ArnR1-like winged helix-turn-helix protein: nanobody interface notes

The target is an ArnR1-like winged helix-turn-helix domain-containing protein from unclassified Euryarchaeota; the sequence shown may be one domain of it. Winged helix-turn-helix folds are best known as DNA-binding modules. The binder is a nanobody of 118 residues.

Target sequence: MPPRFQSYRQWAEEVAPQLHAALSGEREISPQLPRTEAWLALCLFFGDSPLPLRDVIQMADGIEHAVPNPEEIAWGFLRLRTRGWLVEQEDRYGLTREGRRVIESVVGEGTVLDRMERLEVWTLAHPPPSDE

Starting nanobody sequence: QVQLVESGGGLVQAGGSLRLSCVVSGSITSNNVMGWYRQAPGKQRELVAAISSRSVTVYVDSVKGRFTISKDNAKKTVYLQMNSLKPEDTADYFCNLIDRYNPDTQVWGQGTQVTVSS

The predicted pose of the binder on its target:
């Protein structure tokens, strides 16, 4: 966790305005790695229903032992939205039925690390549609 | 610097098998993904199978159970074993190398043609 933040709730409160600005198109977001998209997709996949941002951040830390920064979250969510996989409900984030179906077919069984890596490999091979 | 050379393509009857090879020349980083893609005439290039440096594999649904990607680190070679081939598998097959931390610098092979006759 960044040294300045004592909790996932506090970090989510810091991230939320930047995320909302990015999702509304008011803020441009620098590209991140395909690994970042896979990381956030897996966080949403482990939730049975849409998660508040705090819980997304907590899940992300549990998977990678690192707290995602605002750029990573925003870029990952924007890519998932472009795929038609992102559910956005009053500051909660989840997967559409289609997104959940595809991710389930890709991640397979095994450790969290293996499932994460399969999803990363898949996203490397299947970039979302873009203006290219 | 890094080059990929495919081999093993050819003409085969439906139900038959082929094994593609992709030999890497140059240094391979520890954070790579190698894959096989295919492109039929008039179609978009699609992933067939990929394997990470940790030997984690991914397959497109249409080849699961029929194709196996594997690697031999000593020979710097990635293989695609293709069994139970169908006419729909007819395509140019390309080997690809991606650095997971620098994905904009992908390396592609020249391709090898696979033709499956009915």
């Amino acid at each position: 966790m960044p040294p300045r933040f004592q909790s996932y709730r506090q970090w989510a409160e810091e991230v939320a305005p930047q995320l909302h600005a990015a999702l509304s198109g008011e803020r441009e977001i620098s590209p991140q790695l395909p690994r970042t998209e896979a990381w956030l997709a897996l966080c949403l996949f482990f939730g049975d229903s849409p998660l508040p941002l705090r819980d997304v951040i907590q899940m992300a830390d549990g998977i990678e032992h690192a707290v995602p920064n605002p750029e990573e979250i925003a870029w990952g969510f924007l890519r998932l939205r472009t795929r038609g996989w992102l559910v956005e409900q009053e500051d909660r984030y989840g997967l559409t039925r289609e997104g959940r179906r595809v991710i389930e077919s890709v991640v397979g069984e095994g450790t969290v690390l293996d499932r994460m890596e399969r999803l990363e490999v898949w996203t490397l091979a299947h970039p979302p549609p873009s203006d290219e | 610097q890094v080059q990929l050379v495919e081999s093993g393509g050819g003409l085969v009857q439906a139900g038959g098998s082929l094994r593609l090879s992709c030999v890497v020349s140059g240094s391979i980083t520890s954070n790579n993904v190698m894959g096989w893609y295919r492109q039929a005439p008039g179609k978009q290039r699609e992933l067939v199978a990929a394997i990470s440096s940790r030997s984690v594999t991914v397959y497109v649904d249409s080849v699961k159970g029929r194709f196996t990607i594997s690697k031999d680190n000593a020979k710097k070679t990635v293989y695609l074993q293709m069994n139970s081939l169908k006419p729909e598998d007819t395509a140019d097959y390309f080997c690809n190398l991606i650095d997971r931390y620098n994905p904009d610098t992908q390396v592609w092979g020249q391709g090898t043609q696979v033709t499956v006759s009915s």

The site is mostly helical. Target residues S105 to A125 supply most of it, with L33, P34 and R35 at one side and H126 at the end. It mixes acidic side chains (D114, E117, E120), basic R118 and greasy V121, W122 and L124.

In the starting model, binder CDR2 covers E117, R118 and V121: S52 hydrogen-bonds to E117, R54 forms a salt bridge with it, and V56 and V58 pack nearby. In CDR3, I98 packs on L124, R100 pairs with E117 and E120, Y101 touches L33 and P103 touches P34. V33 in CDR1 packs on V121 and L124. From the framework, L47 meets A125 and H126, while the K64 side chain hydrogen-bonds to the backbone of S105.

Structures and verdicts alike are a prediction model's reading of the interface, not bench measurements. Each mutant is compared with the reference, the best design so far.

1. This mutant carries I98H/R100I/Y101F, all in CDR3. It is expected to hurt binding badly, so the reference stays. In the reference, I98 packs on target L124, R100 pairs with E117 and E120, and Y101 packs on L33. The mutant's pose is too uncertain to read new contacts. One likely factor is that isoleucine at 100 has no charge to offer the two glutamates.

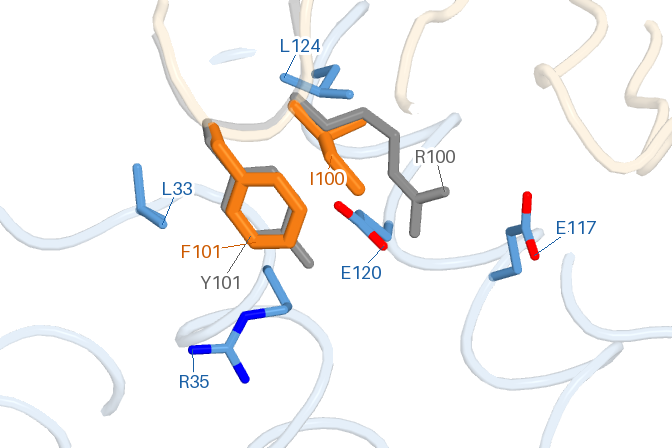
R100I and Y101F laid onto the earlier pose, near target L33, R35, E117, E120 and L124; old side chains are gray, new ones orange and target residues blue. Each close-up shows one of several predicted models, with close polar atoms joined by dashes; a bond that most other predictions lack is treated as absent in the text.

2. The mutations are A50G/R54F in CDR2 and Y101R in CDR3. A large predicted loss follows, and the reference is kept. A50 only grazes target V121, but R54 both packs on E117 and pairs with it, and Y101 packs on L33. No reliable pose replaces these contacts. Phenylalanine at 54 probably costs the charge pairing with E117.

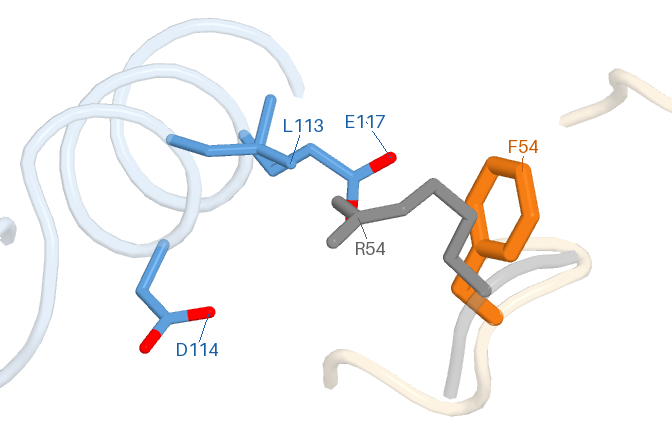
R54F in CDR2, with target L113, D114 and E117.

3. Here three neighbours in CDR2 change: V56L/T57A/V58I. The mutant is expected to help, by a clear margin, and becomes the new reference. V56 packs on target E117 and R118; L56 also reaches D114. V58 packs on R118 and V121; I58 adds W122. The backbone of A57 now hydrogen-bonds to R118, where T57 made only light contact. The larger aliphatic side chains plausibly fill more of this surface, though the three mutations are not separated.

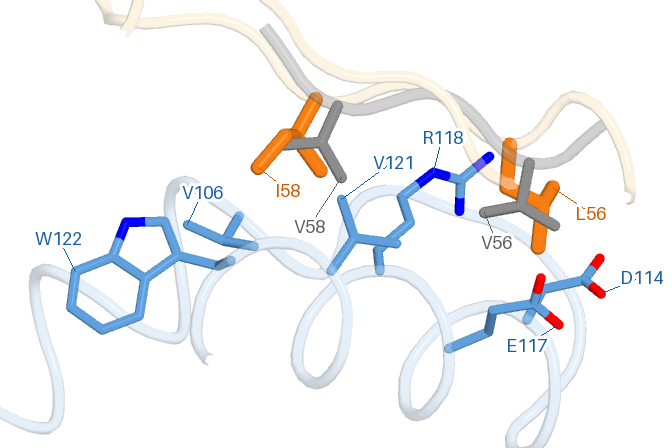
V56L and V58I beside target V106, D114, E117, R118, V121 and W122.

4. R54Y/L56R in CDR2 joins R100Y in CDR3. The prediction is much poorer binding, and the reference stands. There, R54 pairs with target D114 and E117, L56 packs on D114, E117 and R118, and R100 pairs with E120 despite sitting near the like charge of R35. The mutant gives no dependable pose. Two arginines give way to neutral tyrosines, which likely weakens the match to the acidic residues.

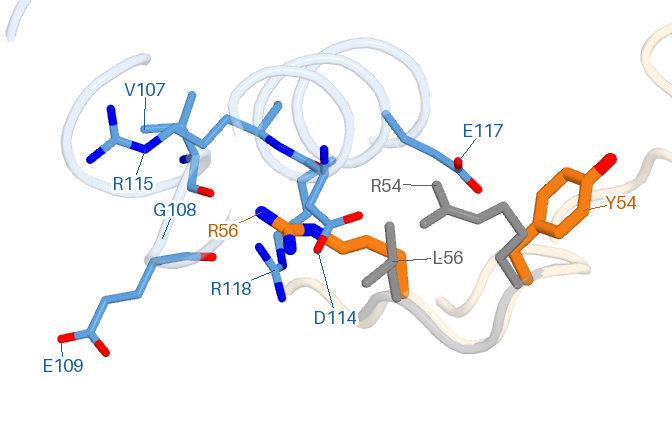
R54Y and L56R laid onto the earlier pose, with target V107, G108, E109, D114, R115, E117 and R118.

5. This mutant combines R54G/L56V in CDR2 with D104F in CDR3. It is predicted to be far worse; nothing is carried forward. G54 just brushes target E117, losing the salt bridges to D114 and E117. V56 keeps E117 and R118 but drops D114, and the A57 backbone bond to R118 disappears. F104, like D104, only grazes Q32. R100 regains its pairing with E117, but that does not rescue the prediction. Lost charge and side-chain bulk in CDR2 are the likeliest causes.

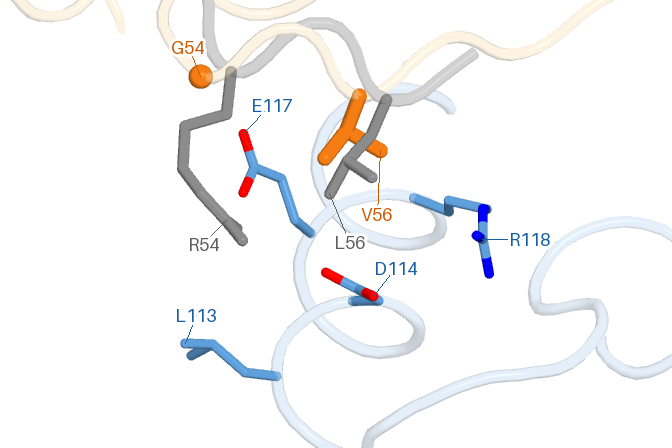
R54G and L56V, with target L113, D114, E117 and R118.

6. S53G/S55D in CDR2 and Y101L in CDR3 make up the next mutant. A clear predicted gain makes it the reference, with all three mutations retained. The contacts do not explain it: G53 grazes target E117, D55 touches nothing steadily, and L101 lightly meets L33, while V33 loses its packing on L124. Which mutation matters is unknown.

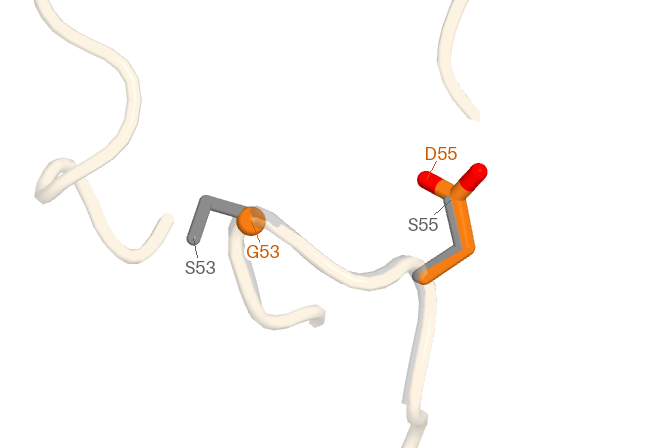
S53G and S55D in CDR2, with no target residue close enough to draw.

7. The mutations are R54A in CDR2 and R100H/L101W in CDR3. Binding is expected to suffer severely, and the reference remains. A54 merely brushes target E117, without the salt bridges R54 makes to D114 and E117. H100 keeps a hydrogen bond to E120 but not the salt bridge or the packing on L124. W101 finds no steady partner, and the A57 backbone bond to R118 is lost. The reduced positive charge facing the acidic residues may explain much of this.

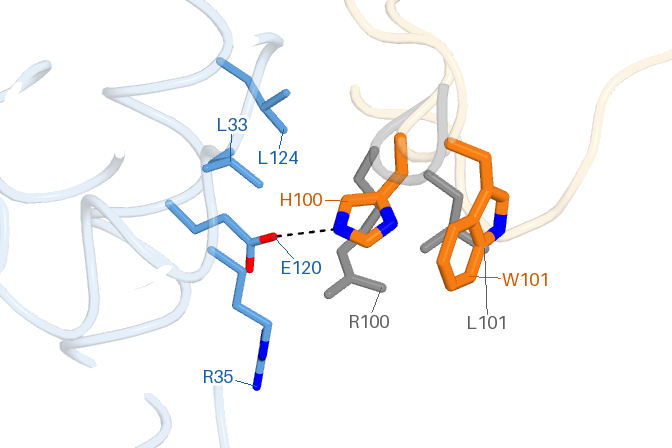
R100H and L101W, near target L33, R35, E120 and L124.

8. R54H/L56P in CDR2 is combined with P103V in CDR3. The result is a large predicted loss, so the reference holds. It has R54 paired with target D114 and E117, L56 packed on D114, E117 and R118, and P103 on P34 and L124. None of this can be traced in the mutant, whose pose is unreliable. Proline's rigid ring at 56 may disturb the loop, but the mutations cannot be told apart.

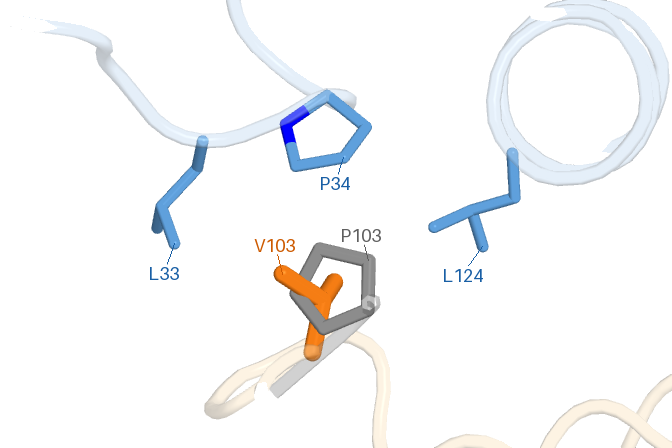
P103V in CDR3, with target L33, P34 and L124.

9. One mutation falls in CDR2 and two in CDR3: I58V/R100K/P103E. The mutant is predicted to be plainly worse, and the reference is unchanged. V58 trades target V121 for V106 while keeping R118 and W122. K100 still packs on L124 but loses the salt bridge to E120, and E103 leaves P34 and L124 to graze Q32. The A57 backbone bond to R118 goes too. New polar contacts from binder Y37 and D61 do not compensate. A charged glutamate is probably a poor substitute for proline beside L124.

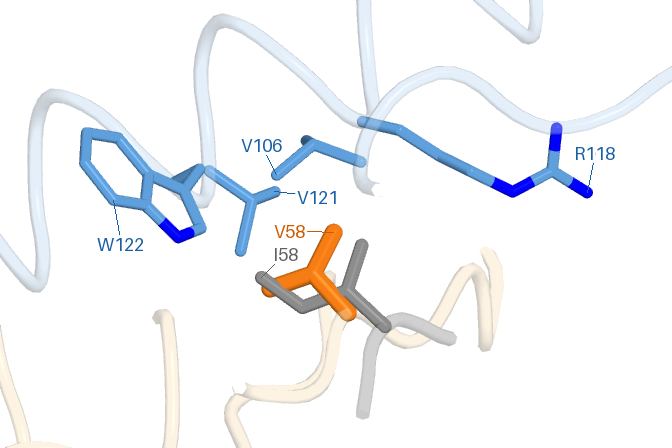
I58V in CDR2, with target V106, R118, V121 and W122.

10. V33A in CDR1 is tested with L101S/P103Y in CDR3. Much weaker binding is predicted, leaving the reference in place. A33 scarcely reaches target V121, on which V33 packs. S101 loses the light touch on L33, Y103 loses P34 and L124, and R100 no longer pairs with E120. Less greasy surface at 33 and 101 is a plausible contributor.

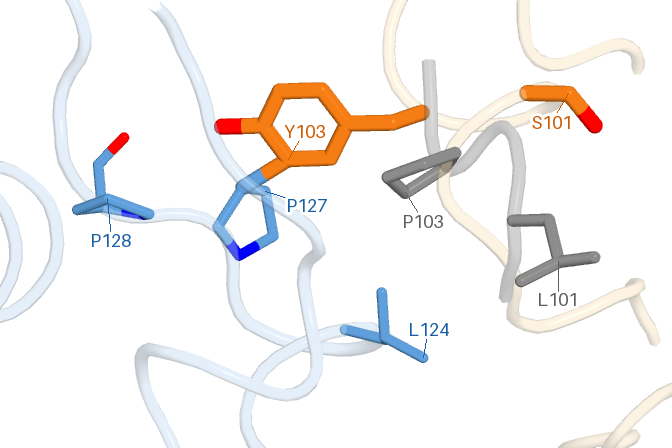
L101S and P103Y, the old binder laid onto the new pose, with target L124, P127 and P128.

11. This mutant pairs M34L in CDR1 with D99H in CDR3. It is expected to help, clearly so, and both mutations enter the new reference. Neither position has a steady target contact before or after, so the interface offers no explanation. An indirect effect within the nanobody is possible, but the model does not show one.

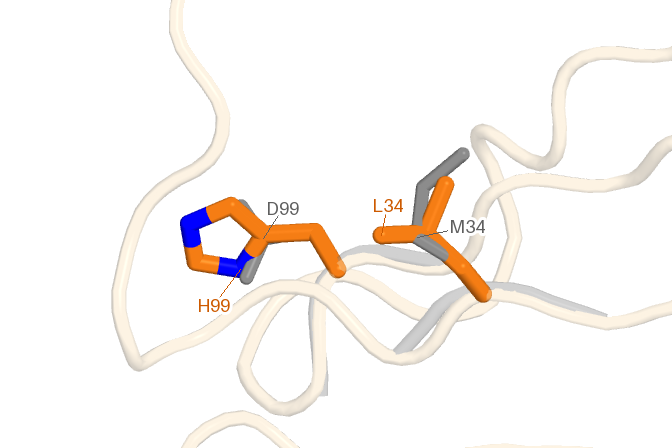
M34L and D99H, with no target residue close enough to draw.

12. L56I in CDR2 comes with H99D in CDR3, the latter restoring the starting residue. The outcome is a plain predicted loss; L56 and H99 stay. I56 packs on the same target residues as L56: D114, E117 and R118. Position 99 still touches nothing. Elsewhere, the A57 backbone bond to R118 and the P103 packing on L124 vanish, while R100 gains a salt bridge with E117. Leucine and isoleucine differ only in shape here, and the contacts do not say which mutation is responsible.

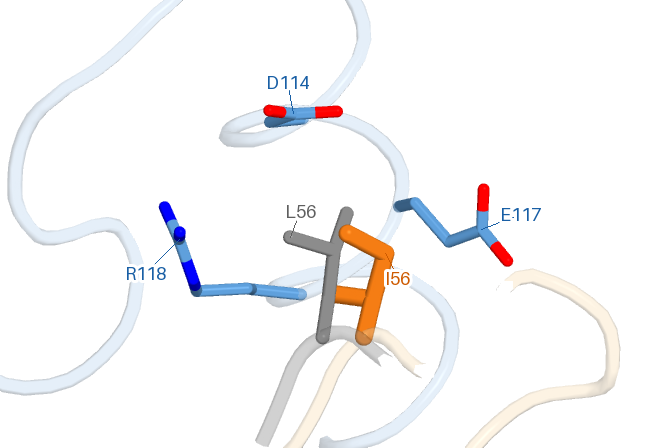
L56I in CDR2, with target D114, E117 and R118.

13. L56F/I58L in CDR2 and Q106H in CDR3 are made together. Binding is predicted to drop sharply, and the reference survives. Its L56 packs on target D114, E117 and R118, its I58 on R118, V121 and W122, and its Q106 only grazes L124. The mutant's pose is not firm enough to compare. Bulky, flat phenylalanine may fit poorly where leucine sits, but that remains a guess.

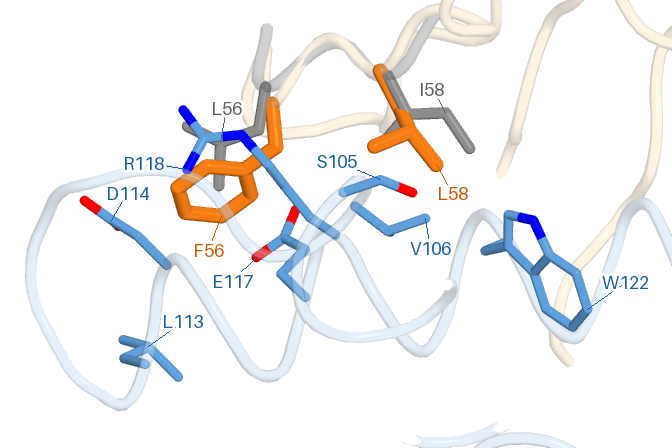
L56F and I58L laid onto the earlier pose, with target S105, V106, L113, D114, E117, R118 and W122.

14. V33T in CDR1 accompanies R100E in CDR3. The mutant is expected to be far worse, and the reference continues. T33 only skims target V121 and L124. E100 packs on L124 but now sits near E120, a like charge, where R100 forms a salt bridge. R54 also loses its pairing with D114. Swapping attraction for repulsion at E120 is the simplest reading.

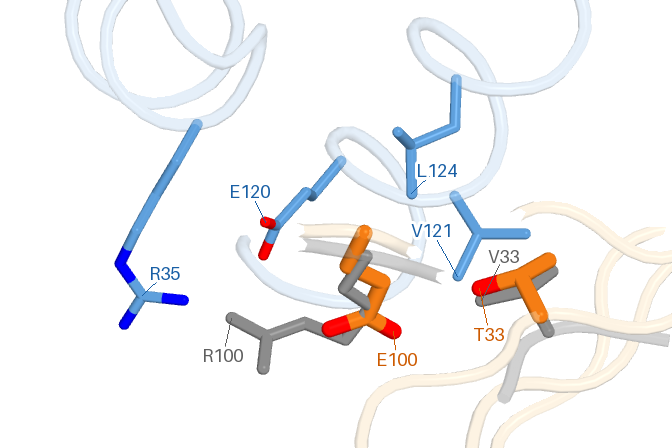
V33T and R100E, with target R35, E120, V121 and L124.

15. S52T/A57V in CDR2 and R100M in CDR3 form this mutant. It brings a heavy predicted loss, and the reference is retained. T52 still packs on target E117 but lacks the hydrogen bond S52 makes. V57 loses the backbone bond to R118, and M100 packs on E120 and V121 without a salt bridge. R54 and I58 also lose packing, on E117 and W122 respectively. Fewer polar links to a charged surface probably hurt.

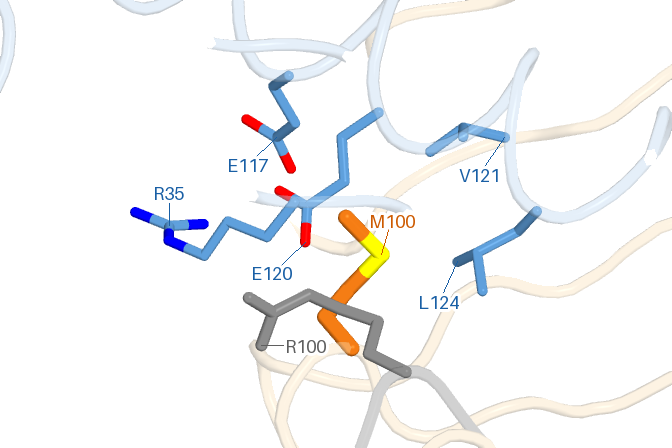
R100M in CDR3, with target R35, E117, E120, V121 and L124.

16. The next set is A50I/L56K in CDR2 and L101T in CDR3. Far poorer binding is predicted, so the reference does not move. I50 packs more firmly on target V121, and K56 gains a salt bridge with D114. Yet K56 gives up packing on E117 and R118 and lies close to R118, a like charge. T101 still grazes L33; S52 packing on E117 and the A57 backbone bond to R118 are lost. Repulsion from R118 may offset the new pairing.

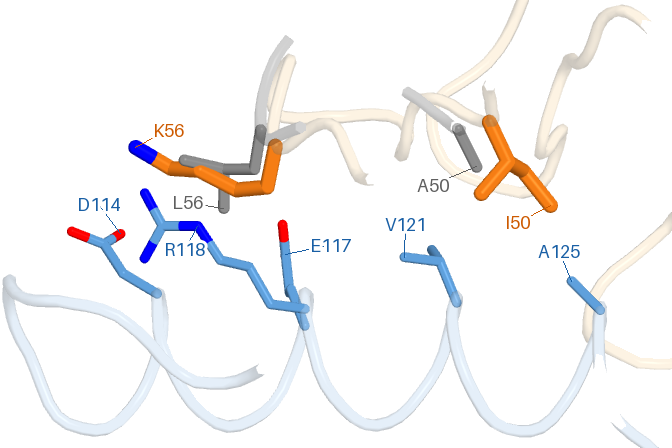
A50I and L56K, with target D114, E117, R118, V121 and A125.

17. V33I in CDR1 and L56I/A57V in CDR2 are the last mutations. The mutant is predicted to bind far worse, and the reference stays. I33 still packs on target V121, and I56 still covers D114, E117 and R118. V57, however, loses the backbone bond to R118, and R100 no longer packs on E120. The branched valine may crowd the backbone at 57, though the mutations are not isolated.

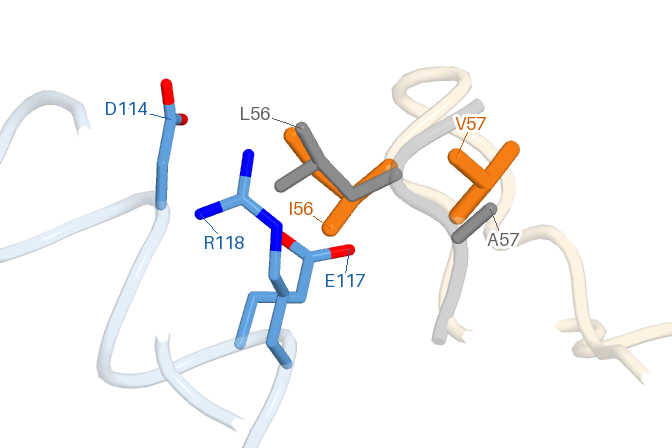
L56I and A57V, with target D114, E117 and R118.

The best design is therefore mutant 11, predicted to be far better than the start. It carries M34L, S53G, S55D, V56L, T57A, V58I, D99H and Y101L.

Final nanobody sequence: QVQLVESGGGLVQAGGSLRLSCVVSGSITSNNVLGWYRQAPGKQRELVAAISGRDLAIYVDSVKGRFTISKDNAKKTVYLQMNSLKPEDTADYFCNLIHRLNPDTQVWGQGTQVTVSS

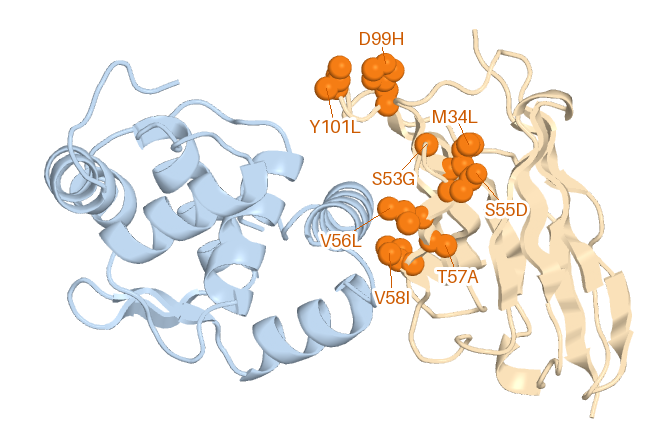
The whole final complex, with the target pale blue, the binder pale orange and side chains that differ from the start as orange spheres.

What this target wants from a binder

The predictions favor a CDR2 that combines charge with aliphatic bulk. Arginine at 54 suits target D114 and E117; every replacement tried appears in a losing mutant. Leucine at 56 and isoleucine at 58 cover the surface from D114 to W122, and alanine at 57 accompanies a backbone bond to R118. Serine at 52 supplies a hydrogen bond to E117.

In CDR3, arginine at 100 answers E120, and neither neutral nor acidic substitutes, nor even lysine, hold up in the combinations tried. Proline at 103 fits P34 and L124, while valine at 33 in CDR1 meets V121.

Things to avoid are losing positive charge at 54 or 100, placing acid at 100 near E120, and putting a basic side chain at 56 beside R118. Valine at 57 also looks risky, since the backbone bond is lost both times. These lessons stay tentative, because every mutant combines mutations. The gains that include positions 34, 53, 55, 99 and 101 are least understood: they show that a predicted improvement need not come with a visible new contact.